# Mutating a nanobody against a META domain-containing protein

The target is a META domain-containing protein from Stappiaceae: MRKYVRLRWLMSACLVSALGAFSSAPADAQDAEVPLDLLGNWKAETIDGTPVAADVVTLLEFEEAGTVDGNGGCNQIFGPLRTEGRNIRIGPLSVTRKACPPDVLNQEKAFLKALNATRDFKKLPAEGALLLLDGQGTEVGRFVYAD

The starting binder is a nanobody, numbered sequentially along its chain: QVQLQESGGGLVQAGGSLRLSCAASGSISPNQLMGWYRQAPGKEREFVAGIASARFIEYADSVKGRFTISRDNAKNTVYLQMNSLKPEDTAVYYCAVGDPDLDTYFLDDADSYGYWGQGTQVTVSS

The predicted pose of the binder on its target:
Amino acid sequence: MRKYVRLRWLMSACLVSALGAFSSAPADAQDAEVPLDLLGNWKAETIDGTPVAADVVTLLEFEEAGTVDGNGGCNQIFGPLRTEGRNIRIGPLSVTRKACPPDVLNQEKAFLKALNATRDFKKLPAEGALLLLDGQGTEVGRFVYAD
Amino acid sequence: QVQLQESGGGLVQAGGSLRLSCAASGSISPNQLMGWYRQAPGKEREFVAGIASARFIEYADSVKGRFTISRDNAKNTVYLQMNSLKPEDTAVYYCAVGDPDLDTYFLDDADSYGYWGQGTQVTVSS
Repeated sequence: MRKYVRLRWLMSACLVSALGAFSSAPADAQDAEVPLDLLGNWKAETIDGTPVAADVVTLLEFEEAGTVDGNGGCNQIFGPLRTEGRNIRIGPLSVTRKACPPDVLNQEKAFLKALNATRDFKKLPAEGALLLLDGQGTEVGRFVYAD
Repeated sequence: QVQLQESGGGLVQAGGSLRLSCAASGSISPNQLMGWYRQAPGKEREFVAGIASARFIEYADSVKGRFTISRDNAKNTVYLQMNSLKPEDTAVYYCAVGDPDLDTYFLDDADSYGYWGQGTQVTVSS
């Protein structure tokens, strides 16, 4: 379940005492910066349809503060997670520059590209999986809970 | 547009300390990359330190252990505490803020930064 809603009560002072005053339903809480279903630590299984190499661990954490933290297999990553209407946006991402084998760095580059393309997500509770989706609804990443 | 104003530069003897400040005005994200570069006469501008968050910080090897970068998001201000200063630290110091139009930042890559201050002189005498 997603909560993106910021509601402000507009209260007008009324000169007239109103019995059983009709008030708007209370607004939900303040703006939600991070959908609750997205929170937690995630381990990538596929990036843009390609399985993550068996000896590479790619991690992603979404935090309540509206941040993304993680590791692309070689380098740490950090940046904002923002909502835009009903969609999400990740980045710009700060990335460290450690040296790693080219295949690891190429997979990391694909991961960063997938994060930049992300506009939406979908939970698959039966599988314990999180999908990241681009603006066309195409799966760009598949994740499971990390320990 | 972002405007950057450095302060805190000056003349100090070797072994001394200075604290640079850089206030940013305009639209800046609390998680946007901020950093410090420096340029000595006749040399290329070089990375000093960058910060994306309190837990995501990088330093140039030449300043590790002596310099500390920090930020105050409420004031949109980045700081550089410079201890154990050496004559080699003499330079104009520039603060910088990440280019919001980029997808990816590398803290030590000048191309990641889209806004630059006018600089403040730091001079370390022997």

Every structure and outcome here comes from computational prediction, and none has been measured.

## The surface around target Phe78

Would you keep or drop a variant carrying p.Phe56Trp in the binder's CDR2 and p.Leu107Ile in its CDR3?

Result: Drop it; predicted binding suffers badly, and the starting design remains the incumbent. Phe56 rests against target Gln76, Ile77, Phe78, Ser94, Val95 and Thr96, whereas the larger Trp loses Gln76 and Ile77. Ile107 also gives up leucine's contact with target Ser94, and a new contact between binder Ser29 and target Pro80 does not compensate. Tryptophan's bulk or isoleucine's branching near the backbone could be responsible.

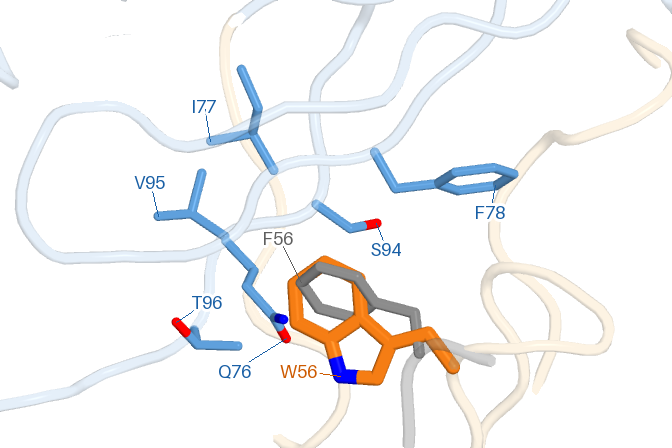
Position 56 in p.Phe56Trp, with the old side chain gray, the new one orange, and target Gln76 to Phe78 and Ser94 to Thr96 blue. The close-ups each come from a single predicted structure, whose polar contacts are dashed; the description keeps to bonds found in a majority of the models.

Could p.Phe56Val weaken the interaction with the target?

Result: Unlikely; predicted binding stays similar, and the incumbent keeps Phe56. Valine retains target Gln76, Phe78 and Ser94 but no longer reaches Ile77, Val95 or Thr96. In CDR3, Leu107 gains packing and a backbone hydrogen bond with target Val95, while Thr104 leaves Val95 and replaces Asp103 as the hydrogen-bond partner of target Asn116. These changes may offset one another, and an aromatic ring at 56 appears dispensable.

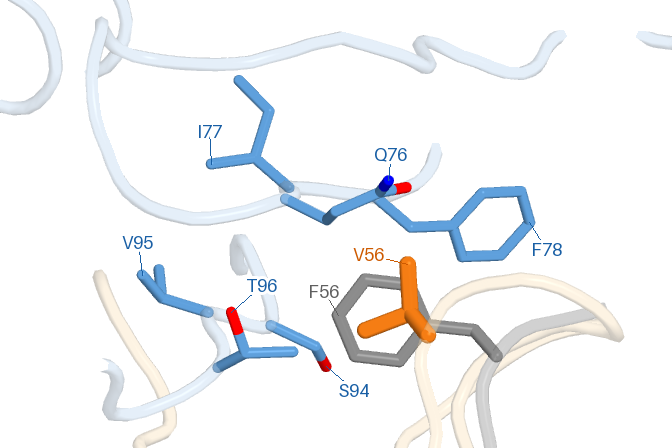
The p.Phe56Val site beside target Gln76 to Phe78 and Ser94 to Thr96.

Is the effect on affinity of p.Asn31Thr in CDR1, together with p.Phe106Tyr in CDR3, positive, negative or null?

Result: Positive, by prediction, and this variant becomes the incumbent. Thr31 keeps asparagine's contact with target Phe78 and adds Pro80, plausibly because its methyl group suits these nonpolar rings. Tyr106 lies against target Val95 and Arg97, as phenylalanine did. The visible gain is at 31, but neither mutation is tested alone.

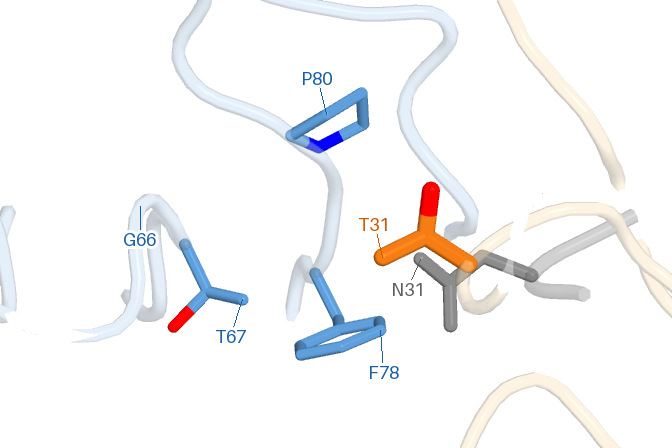
The p.Asn31Thr site with target Gly66, Thr67, Phe78 and Pro80.

## CDR3 and the target's Leu93 to Val95 strand

What outcome do you predict for complex formation with p.Asp103Pro and p.Tyr105Phe, both in CDR3?

Result: Complex formation is predicted to be strongly disfavoured, so the incumbent stands. Pro103 preserves the backbone hydrogen bond to target Leu93 and still touches Asn116, but loses aspartate's hydrogen bond to that residue. Phe105 reproduces tyrosine's contacts, while binder Thr31 slips off target Pro80. These modest changes hardly explain so large a drop, though proline may strain the loop.

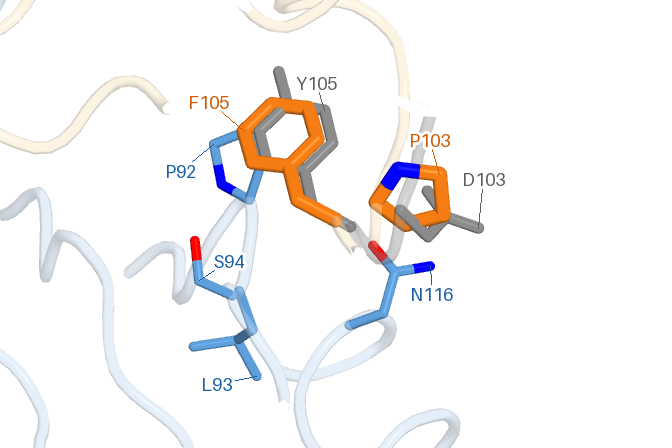
The p.Asp103Pro and p.Tyr105Phe sites with target Pro92, Leu93, Ser94 and Asn116.

Would you classify binding after p.Leu102Gly, in CDR3, as increased, decreased or unchanged?

Result: Decreased in the prediction, so Leu102 stays. Both leucine and glycine only graze target Pro92, yet the binder shifts. Its Asp103 loses packing against target Asn116, and its Asp109 gains a salt bridge to target Arg97. Leucine may support the loop's shape, which flexible glycine would hold less well.

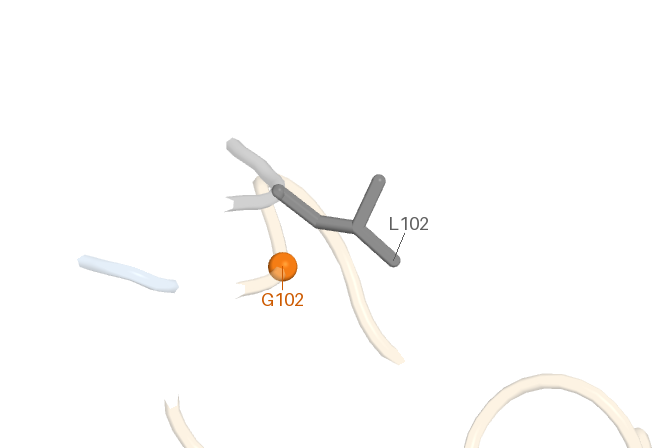
The p.Leu102Gly site, with no target residue near enough to be drawn.

Would you keep or drop the variant combining p.Thr31Asp and p.Asp103Ser?

Result: Drop it; predicted binding suffers. The binder adopts a different pose, in which Asp31 leaves target Phe78 and Pro80 for a salt bridge with Arg82, close to the like charge of Glu84. Ser103 loses aspartate's hydrogen bonds to target Leu93 and Asn116 and merely brushes Lys113 and Asn116. A charge may be unwelcome beside the nonpolar rings, but either mutation could drive the move.

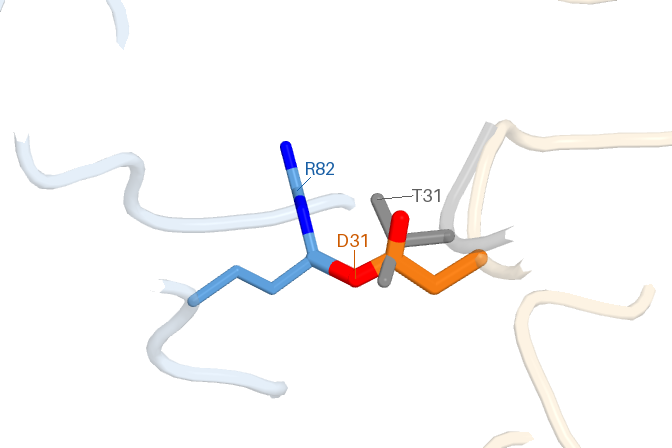
The p.Thr31Asp site near target Arg82, with the old binder superposed on the new pose.

Could p.Glu58Gln in CDR2, paired with p.Tyr105Leu in CDR3, weaken the interaction?

Result: Unlikely; the pair is predicted to strengthen it, and both mutations enter the incumbent. Glu58 has only glancing contact with target Thr96 and Arg97, whereas neutral Gln58 rests on Thr96 and hydrogen-bonds to the Arg97 backbone. Leu105 gives up target Ser94 but retains Pro92 and the backbone hydrogen bonds to Leu93 and Val95. Nearby, binder Leu107 gains packing and a backbone hydrogen bond with Val95, and Thr104 bonds to target Asn116. CDR3 thus pairs more extensively with the strand.

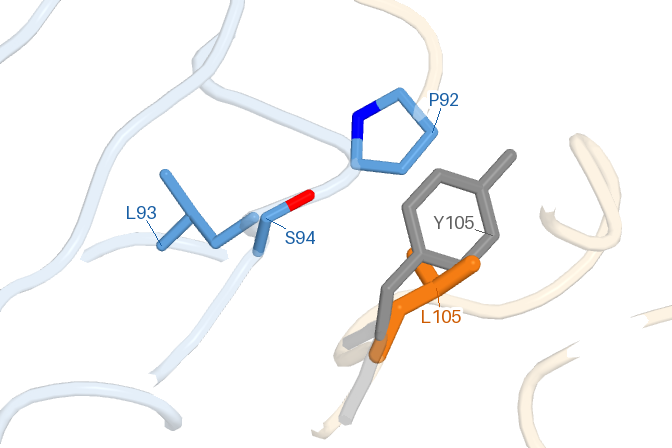
The p.Tyr105Leu site with target Pro92, Leu93 and Ser94.

Is the effect on affinity of the reversal p.Leu105Tyr, with Gln58 retained, positive, negative or null?

Result: Negative, by prediction, so Leu105 stays. Tyrosine recovers target Ser94, but binder Leu107 loses its packing and backbone hydrogen bond with target Val95. This variant isolates a benefit from leucine at 105, perhaps because the smaller side chain lets the following residues settle against the strand.

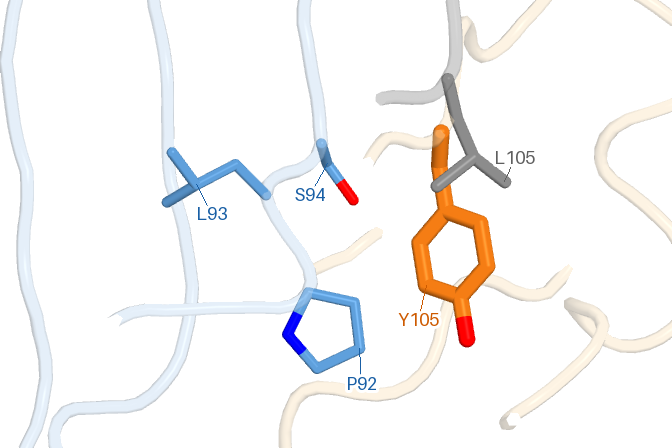
The p.Leu105Tyr site with target Pro92, Leu93 and Ser94.

## Where CDR2 and CDR3 meet the target

What outcome do you predict for complex formation with p.Gln58Asp in CDR2 and p.Asp109Glu in CDR3?

Result: Complex formation is predicted to be essentially unaffected, and the incumbent is retained. The shorter Asp58 loses the hydrogen bond to the backbone of target Arg97 and scarcely reaches Thr96. The longer Glu109 keeps aspartate's salt bridge to Arg97 and adds packing against it, as the pose shifts. Either the effects cancel or neither matters much.

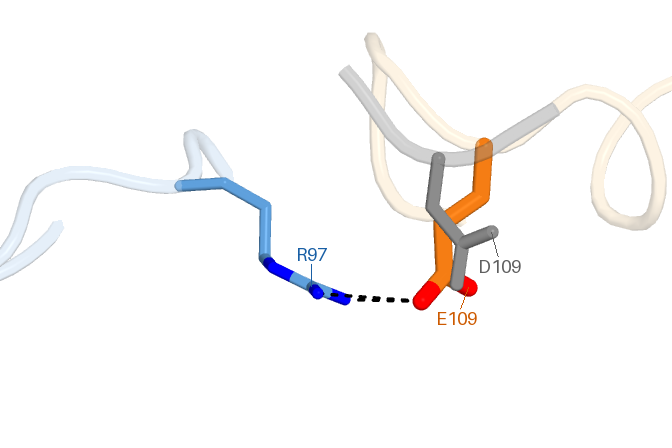
The p.Asp109Glu site with target Arg97.

Would you classify binding after p.Arg55Tyr in CDR2 and p.Leu107Met in CDR3 as increased, decreased or unchanged?

Result: Sharply decreased in the prediction, and the variant is discarded. In the incumbent, Arg55 forms salt bridges with target Glu63 and Asp69, while Leu107 lies against target Ser94 and Val95. Tyrosine removes the positive charge, and methionine is longer and more flexible than leucine. The variant cannot be placed reliably on the target, so there are no new contacts to show which change matters.

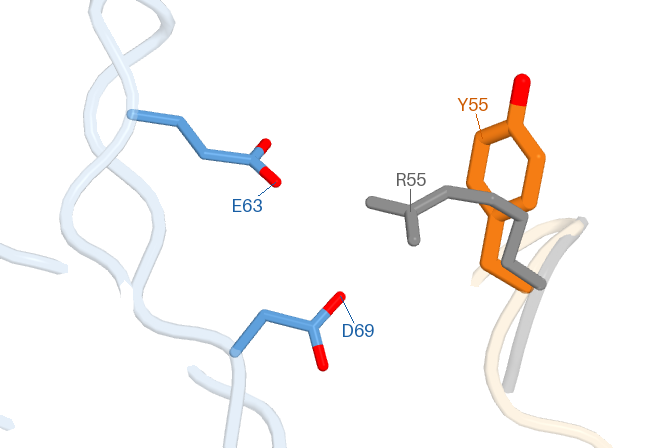
The p.Arg55Tyr site near target Glu63 and Asp69, with the variant superposed on the earlier design's pose.

Would you keep or drop the variant with p.Ser53Gly in CDR2 and p.Leu105Pro in CDR3?

Result: Drop it; predicted binding suffers. Gly53 has almost none of serine's contact with target Phe78. Pro105 trades target Pro92 for Leu93 and Ser94, keeping the backbone hydrogen bond to Val95 but losing the one to Leu93, which fits proline's lack of an amide hydrogen. Binder Arg55 also loses its salt bridge to target Glu63. Either mutation could contribute.

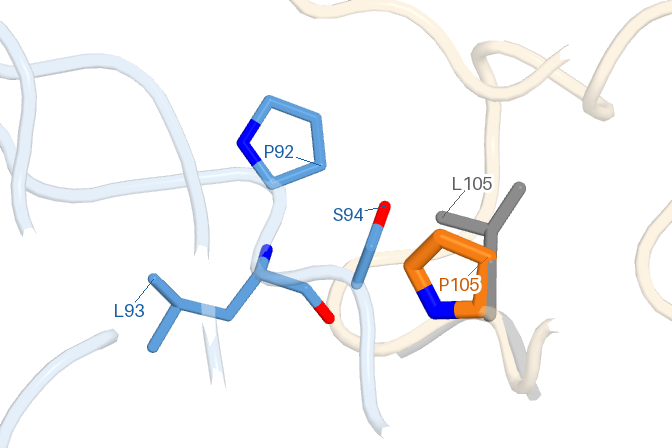
The p.Leu105Pro site with target Pro92, Leu93 and Ser94, with the old binder superposed on the new pose.

Could p.Phe56Val, now combined with p.Asp108Tyr in CDR3, weaken the interaction?

Result: Yes, it is predicted to weaken it greatly, and the incumbent stands. No trustworthy pose emerges. In the incumbent, Asp108 lies against target Arg97 and forms a salt bridge with it, which tyrosine cannot do. Since Val56 alone is tolerated in the starting design, suspicion falls on Tyr108, although the background has changed.

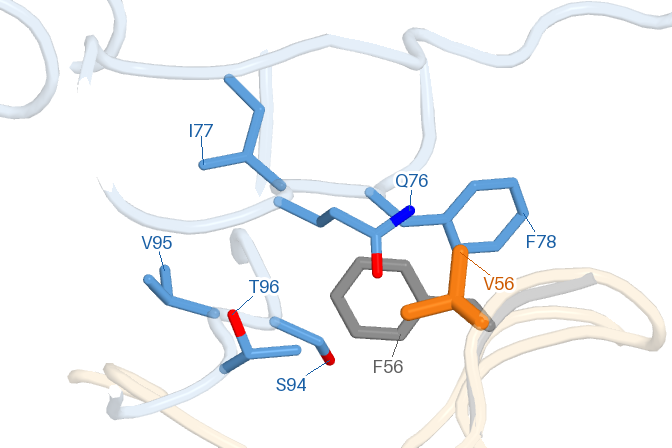
The p.Phe56Val site near target Gln76 to Phe78 and Ser94 to Thr96, with the variant superposed on the earlier design's pose.

Is the effect on affinity of p.Leu33Phe in CDR1, together with p.Leu105Phe, positive, negative or null?

Result: Strongly negative, by prediction, so both leucines stay. Phe33, like leucine, only skims target Ser94, and Phe105 keeps leucine's contacts. However, binder Leu107 loses its packing against target Ser94 and Val95. This echoes the disturbance seen with Tyr105 and suggests that a ring at 105 hinders Leu107, though Phe33 may add to the cost.

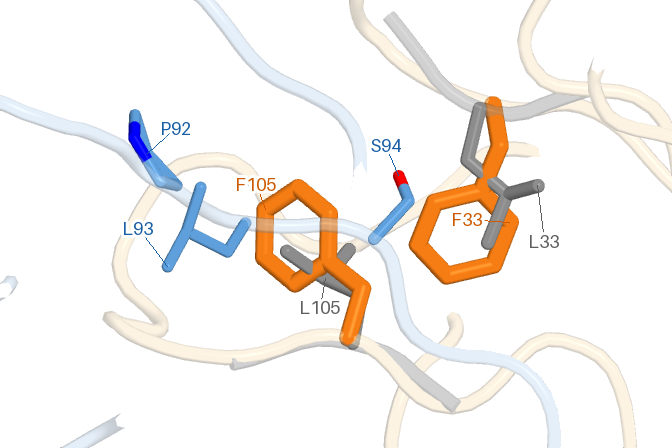
The p.Leu33Phe and p.Leu105Phe sites with target Pro92, Leu93 and Ser94.

## Position 56 and the charged contacts

What outcome do you predict for complex formation with p.Phe56Leu?

Result: Complex formation is predicted to be favoured, and this variant becomes the incumbent. Leucine keeps target Gln76, Ile77, Phe78 and Thr96 while releasing Ser94 and Val95, and the backbone of binder Arg55 gains a hydrogen bond to Gln76. Leucine may offer a better fit, reaching Ile77 and Thr96 where valine cannot, without the bulk of a ring.

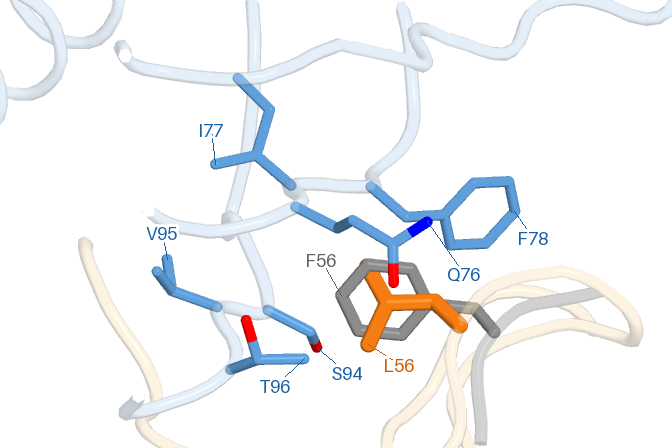
The p.Phe56Leu site beside target Gln76 to Phe78 and Ser94 to Thr96.

Would you classify binding after p.Tyr106Gln and p.Asp108Asn, both in CDR3, as increased, decreased or unchanged?

Result: Greatly decreased in the prediction, so the incumbent is unchanged. Gln106 stays against target Arg97 and adds a hydrogen bond to it, but loses tyrosine's contact with Val95. Asn108 still touches Arg97 but lacks the charge for a salt bridge. Neutral amides seem poor substitutes for the ring and the acid, though their separate costs are unknown.

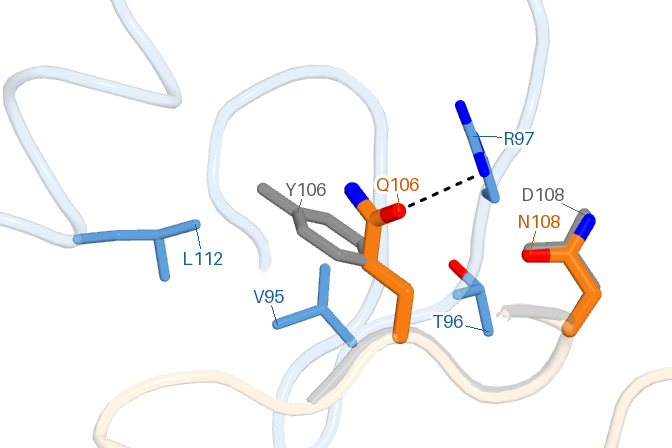
The p.Tyr106Gln and p.Asp108Asn sites with target Val95, Thr96, Arg97 and Leu112.

Would you keep or drop the variant with p.Leu33Arg in CDR1 and p.Arg55Ser in CDR2?

Result: Drop it; predicted binding suffers severely. Ser55 keeps the backbone hydrogen bond to target Gln76 but forfeits arginine's salt bridges to Glu61, Glu63 and Asp69. Arg33 reaches further than leucine, hydrogen-bonding to target Ser94 and the Leu93 backbone. Meanwhile, binder Asp103 and Leu105 lose their backbone bonds to Leu93, and Leu105 moves from target Pro92 to Val95. Arg33 may be competing with CDR3 for the strand.

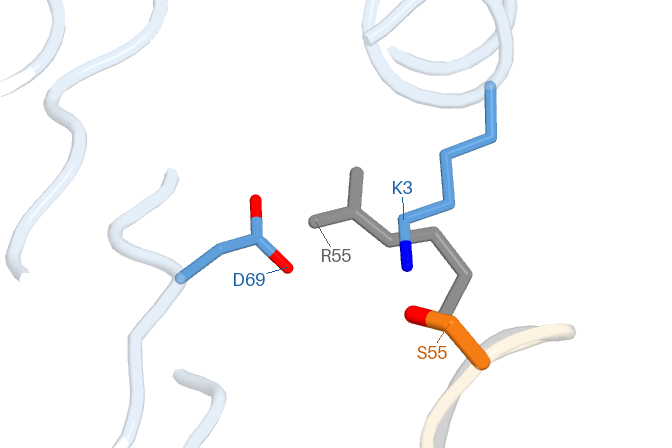
The p.Arg55Ser site with target Lys3 and Asp69, with the old binder superposed on the new pose.

Could p.Arg55Ala on its own weaken the interaction?

Result: Unlikely; predicted binding stays similar, and the incumbent keeps Arg55. Alanine loses the salt bridges to target Glu61, Glu63 and Asp69, and the hydrogen bond to Gln76 fades to a light touch. These contacts therefore appear to add little. The large drops accompanying Tyr55 and Ser55 probably owe more to their partner mutations, or to the particular replacement, than to the lost charge.

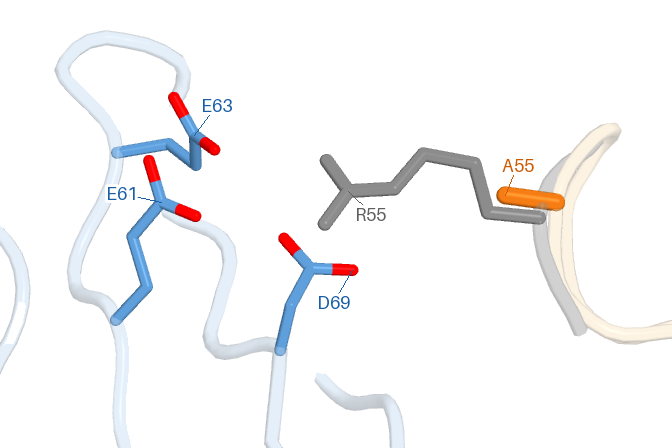
The p.Arg55Ala site with target Glu61, Glu63 and Asp69.

## What the predictions favour at this interface

The best design carries p.Asn31Thr, p.Phe56Leu, p.Glu58Gln, p.Tyr105Leu and p.Phe106Tyr. It is predicted to bind far better than the starting nanobody, with a confidently modelled interface.

Its sequence is: QVQLQESGGGLVQAGGSLRLSCAASGSISPTQLMGWYRQAPGKEREFVAGIASARLIQYADSVKGRFTISRDNAKNTVYLQMNSLKPEDTAVYYCAVGDPDLDTLYLDDADSYGYWGQGTQVTVSS

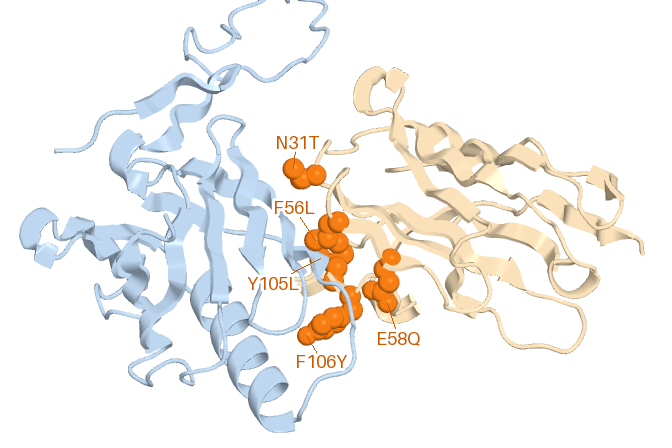
The final complex, with the target pale blue, the binder pale orange, and side chains that differ from the start as orange spheres.

The predictions favour a CDR3 that pairs backbone to backbone with target Leu93 and Val95, through binder positions 103, 105 and 107. Leucine is preferred to tyrosine at 105, and Leu102 appears to support the loop. Leu107 and the Asp103 and Thr104 pair facing target Asn116 are worth preserving, although the evidence at 103 and 107 comes from paired mutations and 104 is never changed.

Around target Phe78, the predictions favour leucine at binder position 56, with small, uncharged residues at 31, 52 and 53. Around target Arg97, they favour a ring at 106 and an acid at 108, again on paired evidence. Binder positions 55, 58 and 109 look more forgiving.

The changes to avoid are glycine at 102, a ring at 105 and, less certainly, proline at 103 or 105, bulky residues at 33 or 56, and loss of the charge at 108. New polar contacts do not rescue the predicted binding of variants that loosen CDR3's hold on the target.